# Editing a minibinder against the CS domain of a zebrafish dehydratase

The target is the CS domain of very-long-chain (3R)-3-hydroxyacyl-CoA dehydratase from Danio rerio.

Target sequence: ALTPHVYWAQRHGEIYLRVEISDAQDLSIGVEENILQFRGQGHGAKGENEYEFSLEFLKPVKPEVKHKSTQRQVNITVRKQEEVWWNRLT

The starting minibinder, 64 residues long: GKRFTLDVNGRRVTVEVEPFDDDEDDEDVEVTVTATEDDDGNIIAYATTSSGKPYLPFQRVVDQ

Predicted complex (target, then binder):
């Protein structure tokens, strides 16, 4: 599996991720022990492929993960355990 | 997206904000962006908008 291009942003209580894979299918996305794991099939930076990545969040997050696959990308939202600004994602 | 140039502790910082979903950029949405630098030198940015849809200052995640 290949590593996709990933972008992040935050609000006071939420972390947002954009994974640059279009028309992603067979998505497996979850958070356990503050680690997000992602796997999916689609069209990314290196063409049609299986893409995967993982990351450990800087601070505690809730394990519920929202995601939506679009024609351009996969959007992911994770809620922070504490509503504070983070200096960095990991 | 919308682009902002801010002065953060004497540093010129460019912050780009984009709609959260696949929505097209809307020129009529007013966005206010601020950024701060913490004690470690990291830039923290946030944005507010005039609509219910947020514009977010997405940054590249370095490969893991």
């Amino acid at each position: 599996a290949l590593t996709p291009h990933v972008y992040w942003a935050q609000r006071h209580g939420e972390i947002y991720l954009r994974v640059e894979i279009s028309d992603a299918q067979d998505l497996s996305i979850g958070v356990e022990e503050n680690i997000l794991q992602f796997r999916g099939q689609g069209h990314g930076a290196k063409g049609e492929n299986e893409y995967e990545f993982s990351l450990e969040f800087l601070k505690p997050v809730k394990p519920e993960v929202k995601h939506k696959s679009t024609q351009r990308q996969v959007n992911i939202t994770v809620r922070k355990q504490e509503e504070v600004w983070w200096n960095r994602l990991t | 997206g919308k682009r902002f140039t801010l002065d953060v502790n004497g540093r010129r910082v460019t912050v780009e904000v984009e709609p959260f979903d696949d929505d097209e950029d809307d020129e009529d949405v007013e966005v206010t962006v601020t950024a701060t630098e913490d004690d470690d030198g990291n830039i923290i940015a946030y944005a507010t908008t005039s609509s219910g849809k947020p514009y977010l200052p997405f940054q590249r995640v370095v490969d893991q």

The site centres on the target strand from V6 to R11. Target Y7, Y16 and R18 offer aromatic and charged surface, with H5, E20 and Q73 in nearby loops. Target V6, W8, L55 and L89 form a hydrophobic patch that borders N87, R88 and T90.

The binder docks through its fifth strand and the loop after it. Its Q59 and V61 make backbone hydrogen bonds with target W8 and V6, as neighbouring strands do in a sheet. Binder E18 forms a salt bridge with target R18.

All structures and outcomes here are computed predictions, and none reflects a measured affinity. Each round edits the parent, the best binder so far, and is compared with it.

## Round 1: R60K

R60K leaves predicted binding about the same, and the parent stays. In the fifth strand, arginine lies against target H5 and Y7 and hydrogen-bonds to H5. Lysine keeps only the Y7 contact, while binder L56 gains one with target A9. The bond to H5 thus appears dispensable.

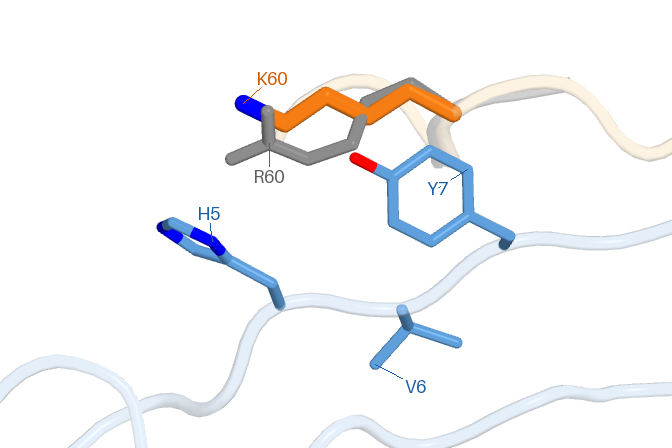
R60K beside target H5, V6 and Y7, with the old side chain gray, the new one orange and target residues blue. In every panel, a dashed line is a polar contact in that particular model; a bond that most other predictions lack is treated as absent in the text.

## Round 2: L56F, Q59D and D63E

The predicted effect of L56F, Q59D and D63E is strongly negative. In the parent's fifth strand, L56 rests on target R11 and Y16 and Q59 pairs with target W8, while D63, in the tail, has no stable partner. The variant cannot be placed reliably on the target. The two strand edits are the likelier causes, but neither is isolated.

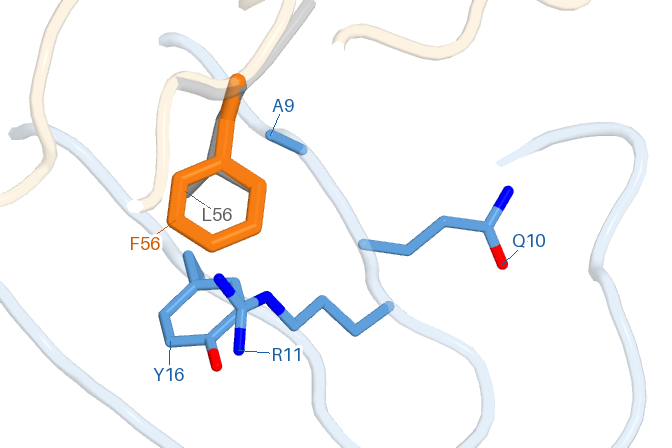
L56F with target A9, Q10, R11 and Y16.

## Round 3: Q59F and V61I

With Q59F and V61I, the design is predicted to bind worse. Both original residues pair with the target backbone, and V61 also nestles against target V6, Y7, W8 and L89. The edits add hydrophobic bulk along this stretch, but the docking becomes too uncertain to show what changes.

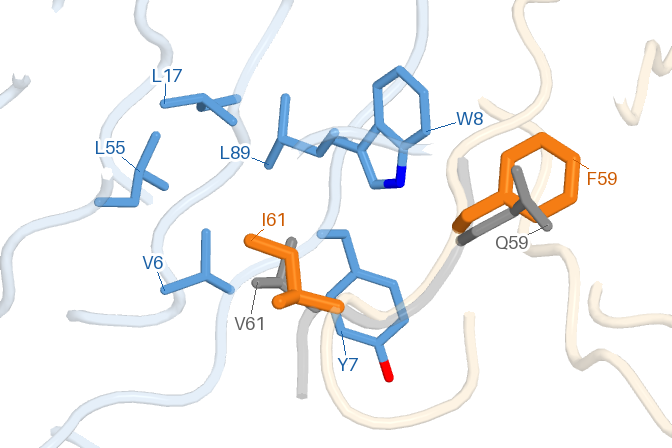
V61I and Q59F near target V6, Y7, W8, L17, L55 and L89.

## Round 4: Q59M

Q59M alone has a negative predicted effect. Glutamine bonds to target W8 through backbone atoms that methionine also has, yet no dependable binding arrangement emerges. The contacts do not explain this, although a preference for a polar side chain is one possible reading.

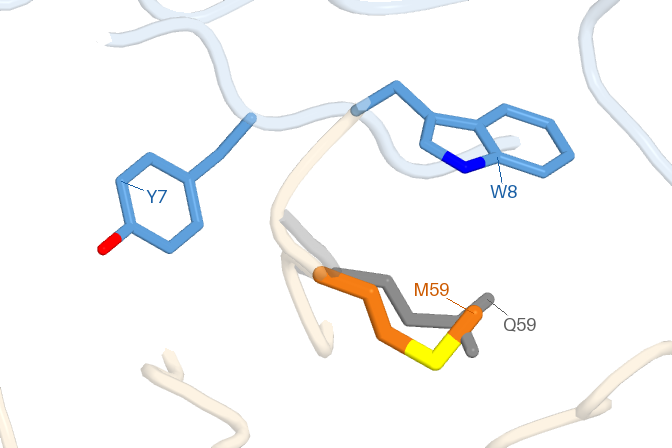
Q59M beside target Y7 and W8.

## Round 5: L56F, Q59M and V61I

Combining L56F, Q59M and V61I gives a design predicted to bind much worse. The parent's contacts at these positions run from target Y16 and R11 to V6 and L89, and the variant's cannot be assigned with confidence. The loss exceeds that of Q59M alone, suggesting a further cost from enlarging binder position 56, 61 or both.

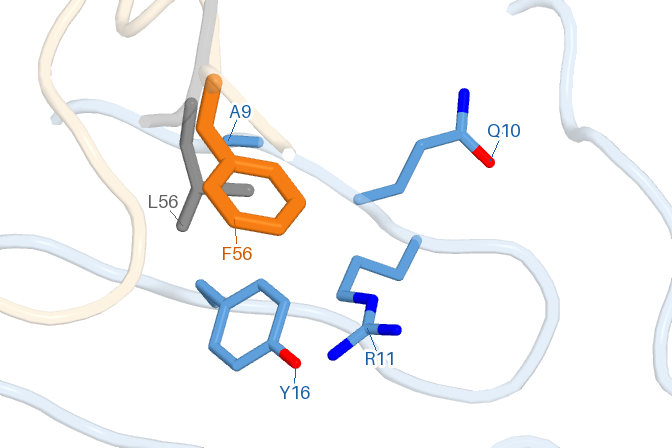
L56F among target A9, Q10, R11 and Y16.

## Round 6: F20Y, D22E and Q59E

The predicted effect of F20Y, D22E and Q59E is roughly neutral, so the starting design remains the parent. Binder Y20, in a loop, retains the contact with target Y16 and adds hydrogen bonds to N75 and T77. Binder position 22 trades a hydrogen bond to target T70 for a salt bridge with R72. E59 preserves the pairing with target W8, and binder L56 reaches target A9.

Added polar contacts therefore need not bring a net gain. Glutamate is tolerated at 59 in this company, perhaps because it keeps both the length and the polarity of glutamine.

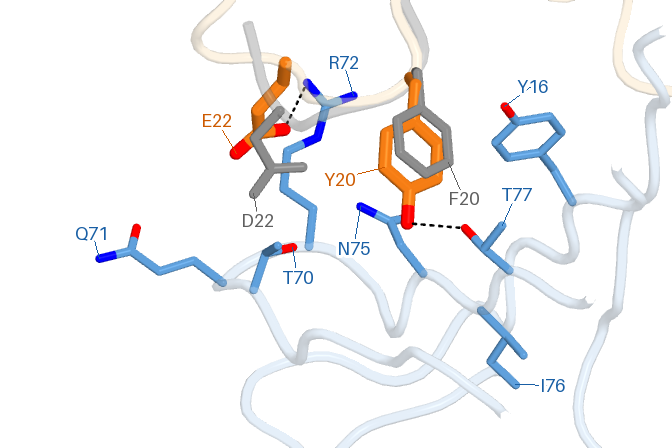
F20Y and D22E with target residues including Y16, T70, R72, N75 and T77.

## Round 7: F20Y, P57V and V61F

The design carrying F20Y, P57V and V61F is predicted to bind better and becomes the parent. Binder F61 keeps its backbone bond to target V6 and its packing against V6 and L89, exchanging Y7 and W8 for T90. Binder position 20 moves from target Y16 to R11, where it makes a backbone hydrogen bond. V57, like the proline before it, only grazes target W8 and A9.

The whole binder shifts, bringing its R3 into a salt bridge with target E20 and its N42 against target R88. A phenyl ring plausibly suits the hydrophobic patch, but the gain belongs to the three edits together.

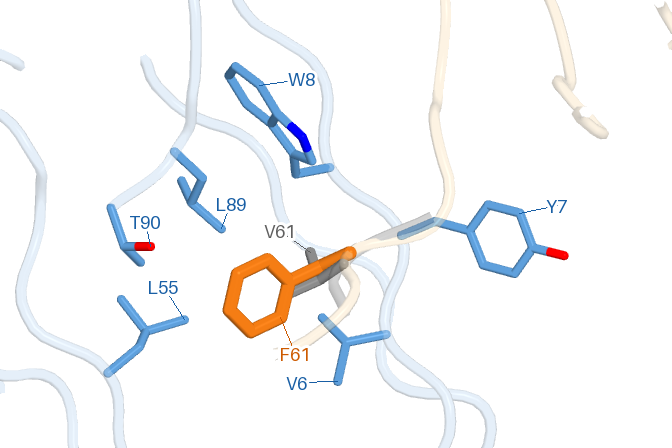
V61F among target V6, Y7, W8, L55, L89 and T90.

## Round 8: D38G, D40M and R60V

D38G, D40M and R60V have a large negative predicted effect. The parent's two aspartates only brush target N87 and R88, whereas R60 engages target H5 and Y7. No trustworthy docking is found for the variant. Valine may be too short to cover Y7, and glycine may loosen the binder's third strand, but these possibilities cannot be separated.

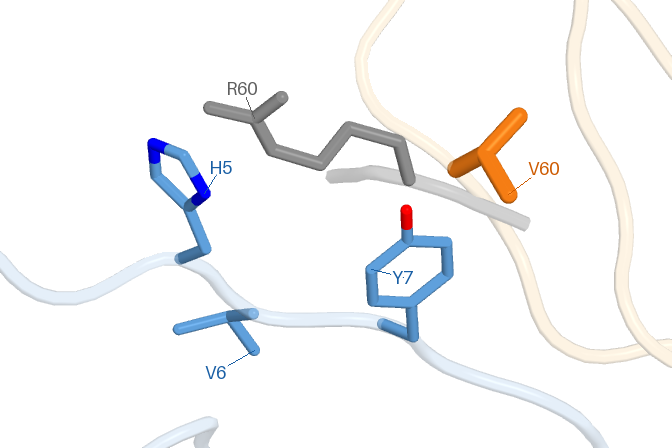
R60V near target H5, V6 and Y7, with the variant superimposed on the parent's pose.

## Round 9: F58T

With the single edit F58T, the design is predicted to bind much worse. From the fifth strand, phenylalanine spans target Y7, W8, A9, Y16 and R18. With threonine, the binder has no well-defined placement. A small polar side chain probably cannot replace the broad ring face that lies against these aromatic and arginine surfaces.

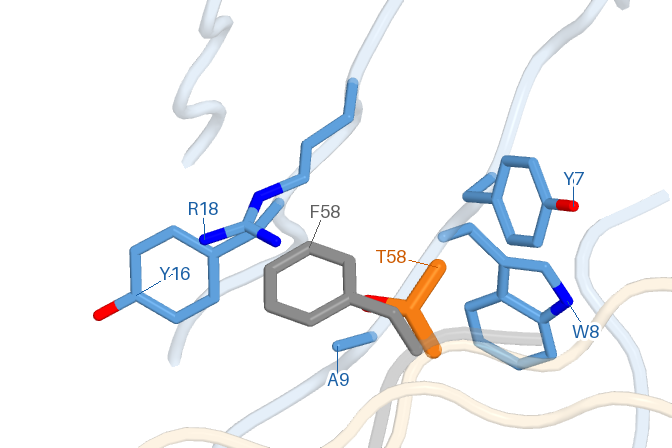
F58T overlaid on the parent's pose, with target Y7, W8, A9, Y16 and R18.

## Round 10: E16D, Y20F and F61V

For E16D, Y20F and F61V, the predicted effect is negative. Binder V61 regains its original contacts, F20 touches target R11 and Y16 without the backbone bond, and binder L56 also meets R11. In the second strand, D16 forms a salt bridge with target R18 but approaches the like charge of target E20. The loss could reflect that repulsion, the reversal of two round 7 edits, or both.

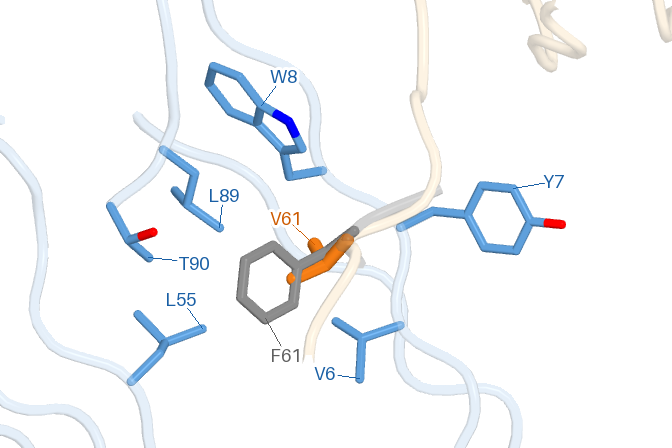
F61V with target V6, Y7, W8, L55, L89 and T90.

## Round 11: R60K

On the current parent, R60K again makes little predicted difference and is not kept. Lysine lies against both target H5 and Y7 but lacks the hydrogen bond. A long, basic side chain seems sufficient here.

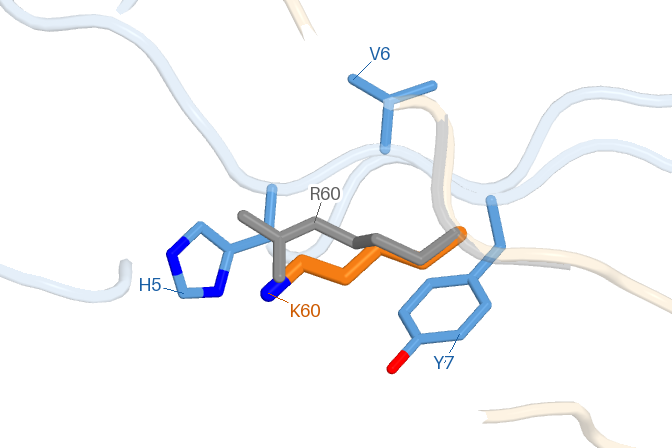
R60K next to target H5, V6 and Y7.

## Round 12: L56V and F61W

L56V and F61W yield a design predicted to bind worse. Tryptophan retains the contacts of phenylalanine, reaches target F53 and L55, and hydrogen-bonds to T90. The shorter V56, however, loses target Y16 and only skims A9, Q10 and R11. That lost packing may outweigh the new contacts, or the indole may fit less comfortably than they suggest.

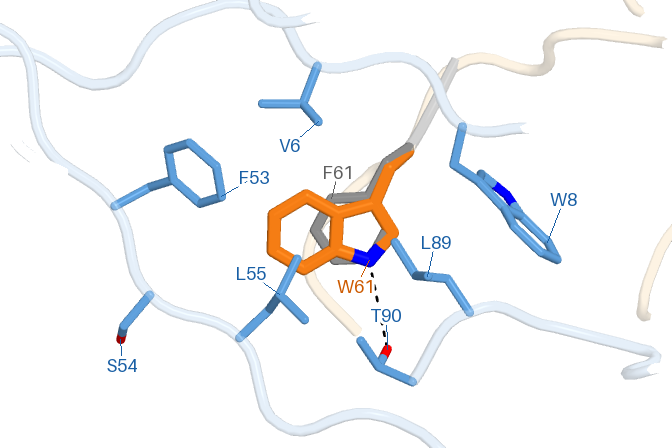
F61W with target residues including V6, W8, F53, L55, L89 and T90.

## Round 13: E16L and I44R

The predicted effect of E16L and I44R is positive, and both carry forward. Where glutamate scarcely reaches target R18, L16 settles against target Y7. In the fourth strand, R44 replaces packing against target N87 with a hydrogen bond to it. Binder E18 gains a hydrogen bond to target Q73, while binder N42 leaves target R88. Covering the tyrosine ring with a nonpolar side chain is a plausible benefit, though neither edit is tested alone.

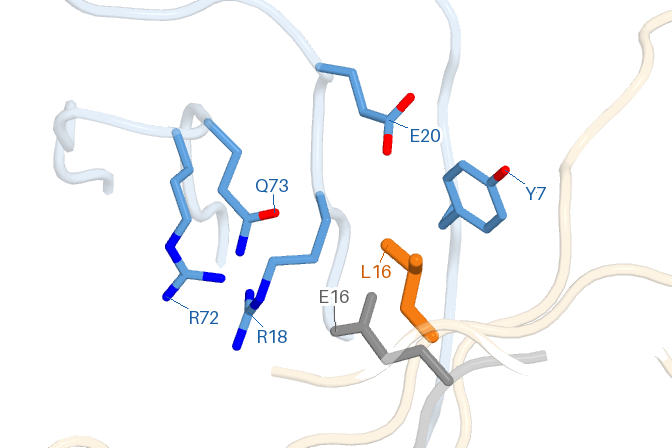
E16L near target Y7, R18, E20, R72 and Q73.

## Round 14: E18I and R60V

After E18I and R60V, the design is predicted to bind far worse. Isoleucine cannot reproduce the second-strand glutamate's salt bridge to target R18 or its hydrogen bond to Q73. Valine lacks the reach that arginine uses to cover target H5 and Y7. The variant's own contacts are unresolved. Both designs containing R60V suffer large losses, which casts suspicion on it without isolating it.

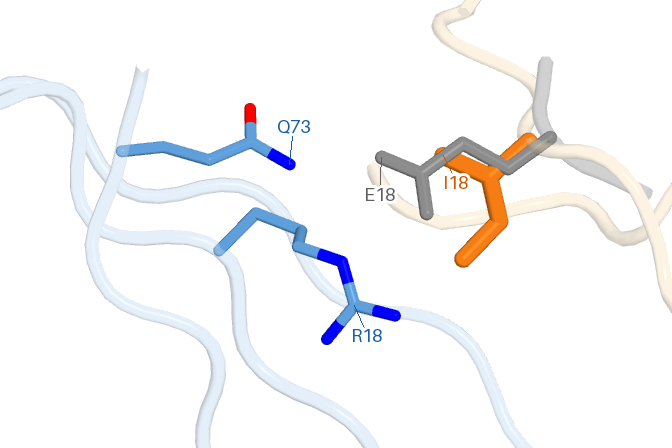
E18I with target R18 and Q73, the variant placed in the parent's pose.

## Round 15: K2R

K2R has a positive predicted effect and enters the parent. Neither residue at this first-strand position holds a steady contact with the target, so the contacts offer no explanation. An indirect effect on the binder's fold is possible.

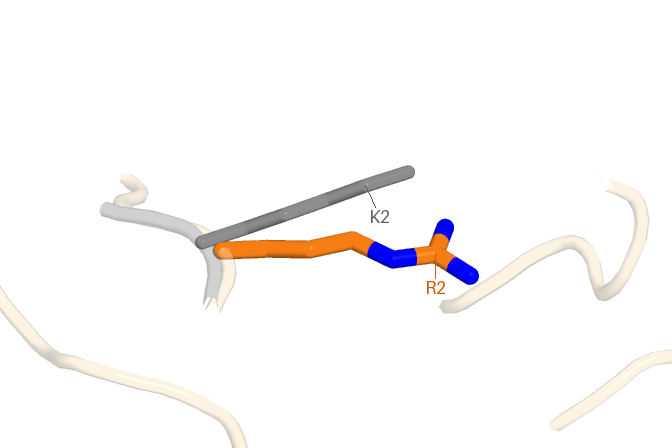
K2R, with no target residue near enough to draw.

## Round 16: R3N, L16F and D38S

Together, R3N, L16F and D38S have a strongly negative predicted effect. In the first strand, asparagine gives up arginine's hydrogen bond to target Y7 and salt bridge with E20. F16 also leaves target Y7, and S38 stays marginal at target N87.

Binder E18 loses its packing against target R18 and its bond to Q73. Binder N42 moves from target N87 to R88, which also gains a salt bridge from binder D40. These additions apparently cannot offset the losses around target Y7.

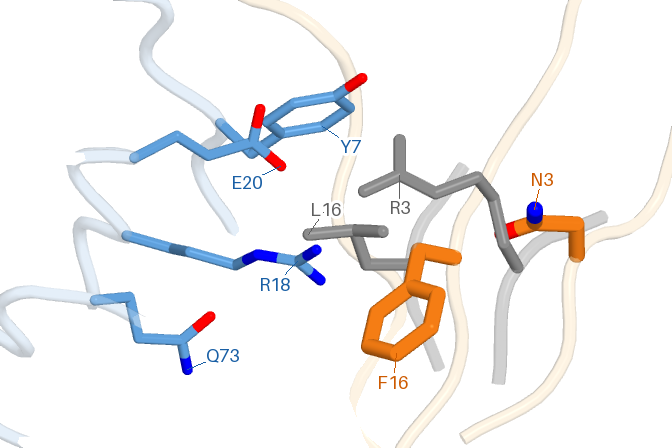
L16F and R3N with target Y7, R18, E20 and Q73.

## Round 17: G1S, D7N and A45P

The variant with G1S, D7N and A45P is predicted to bind better, and all three edits are kept. They lie at the binder's N terminus, in its first strand and in its fourth. None makes a lasting target contact before or after, so the contacts leave the gain unexplained.

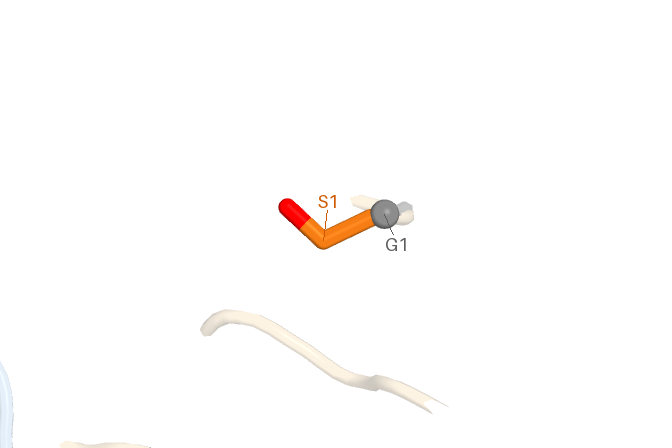
G1S, with no target residue within drawing distance.

## The resulting design

The best design is that of round 17, carrying G1S, K2R, D7N, E16L, F20Y, I44R, A45P, P57V and V61F. It is predicted to bind much better than the start, with a confidently modelled interface.

Final sequence: SRRFTLNVNGRRVTVLVEPYDDDEDDEDVEVTVTATEDDDGNIRPYATTSSGKPYLVFQRFVDQ

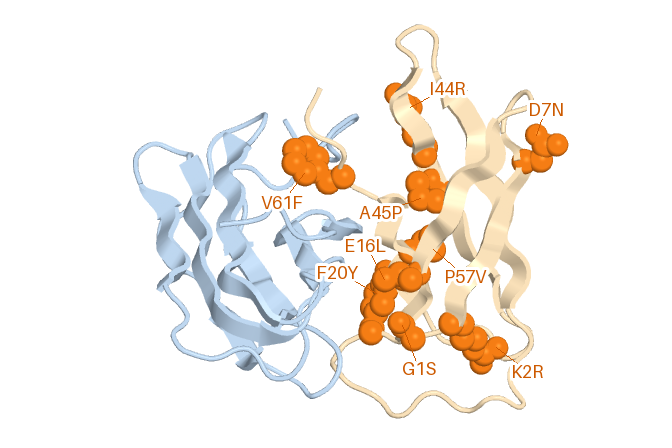
The whole final complex, with the target pale blue, the binder pale orange and side chains that differ from the start as orange spheres.

## What the target asks of a binder

The predictions favor backbone pairing of binder positions 59 and 61 with target W8 and V6, beside a broad aromatic side chain at 58. Single edits support phenylalanine over threonine at 58, glutamine over methionine at 59, and either arginine or lysine at 60.

The other preferences are inferred from combined edits. They point to binder L56 against target Y16, and binder F61 against target V6, L55, L89 and T90. Around this core, the favored design places a leucine at 16 on target Y7 and a tyrosine at 20 on target R11. It also matches charges, pairing binder R3, E18 and the unedited D21 with target E20, R18 and R11, respectively.

The predictions disfavor shrinking binder 58 to threonine and making 59 hydrophobic. Less directly, they disfavor valine at 60, phenylalanine or valine at 56, and removing the charge at 3 or 18. Extra contacts alone do not ensure better predicted binding, and edits away from the interface can improve it.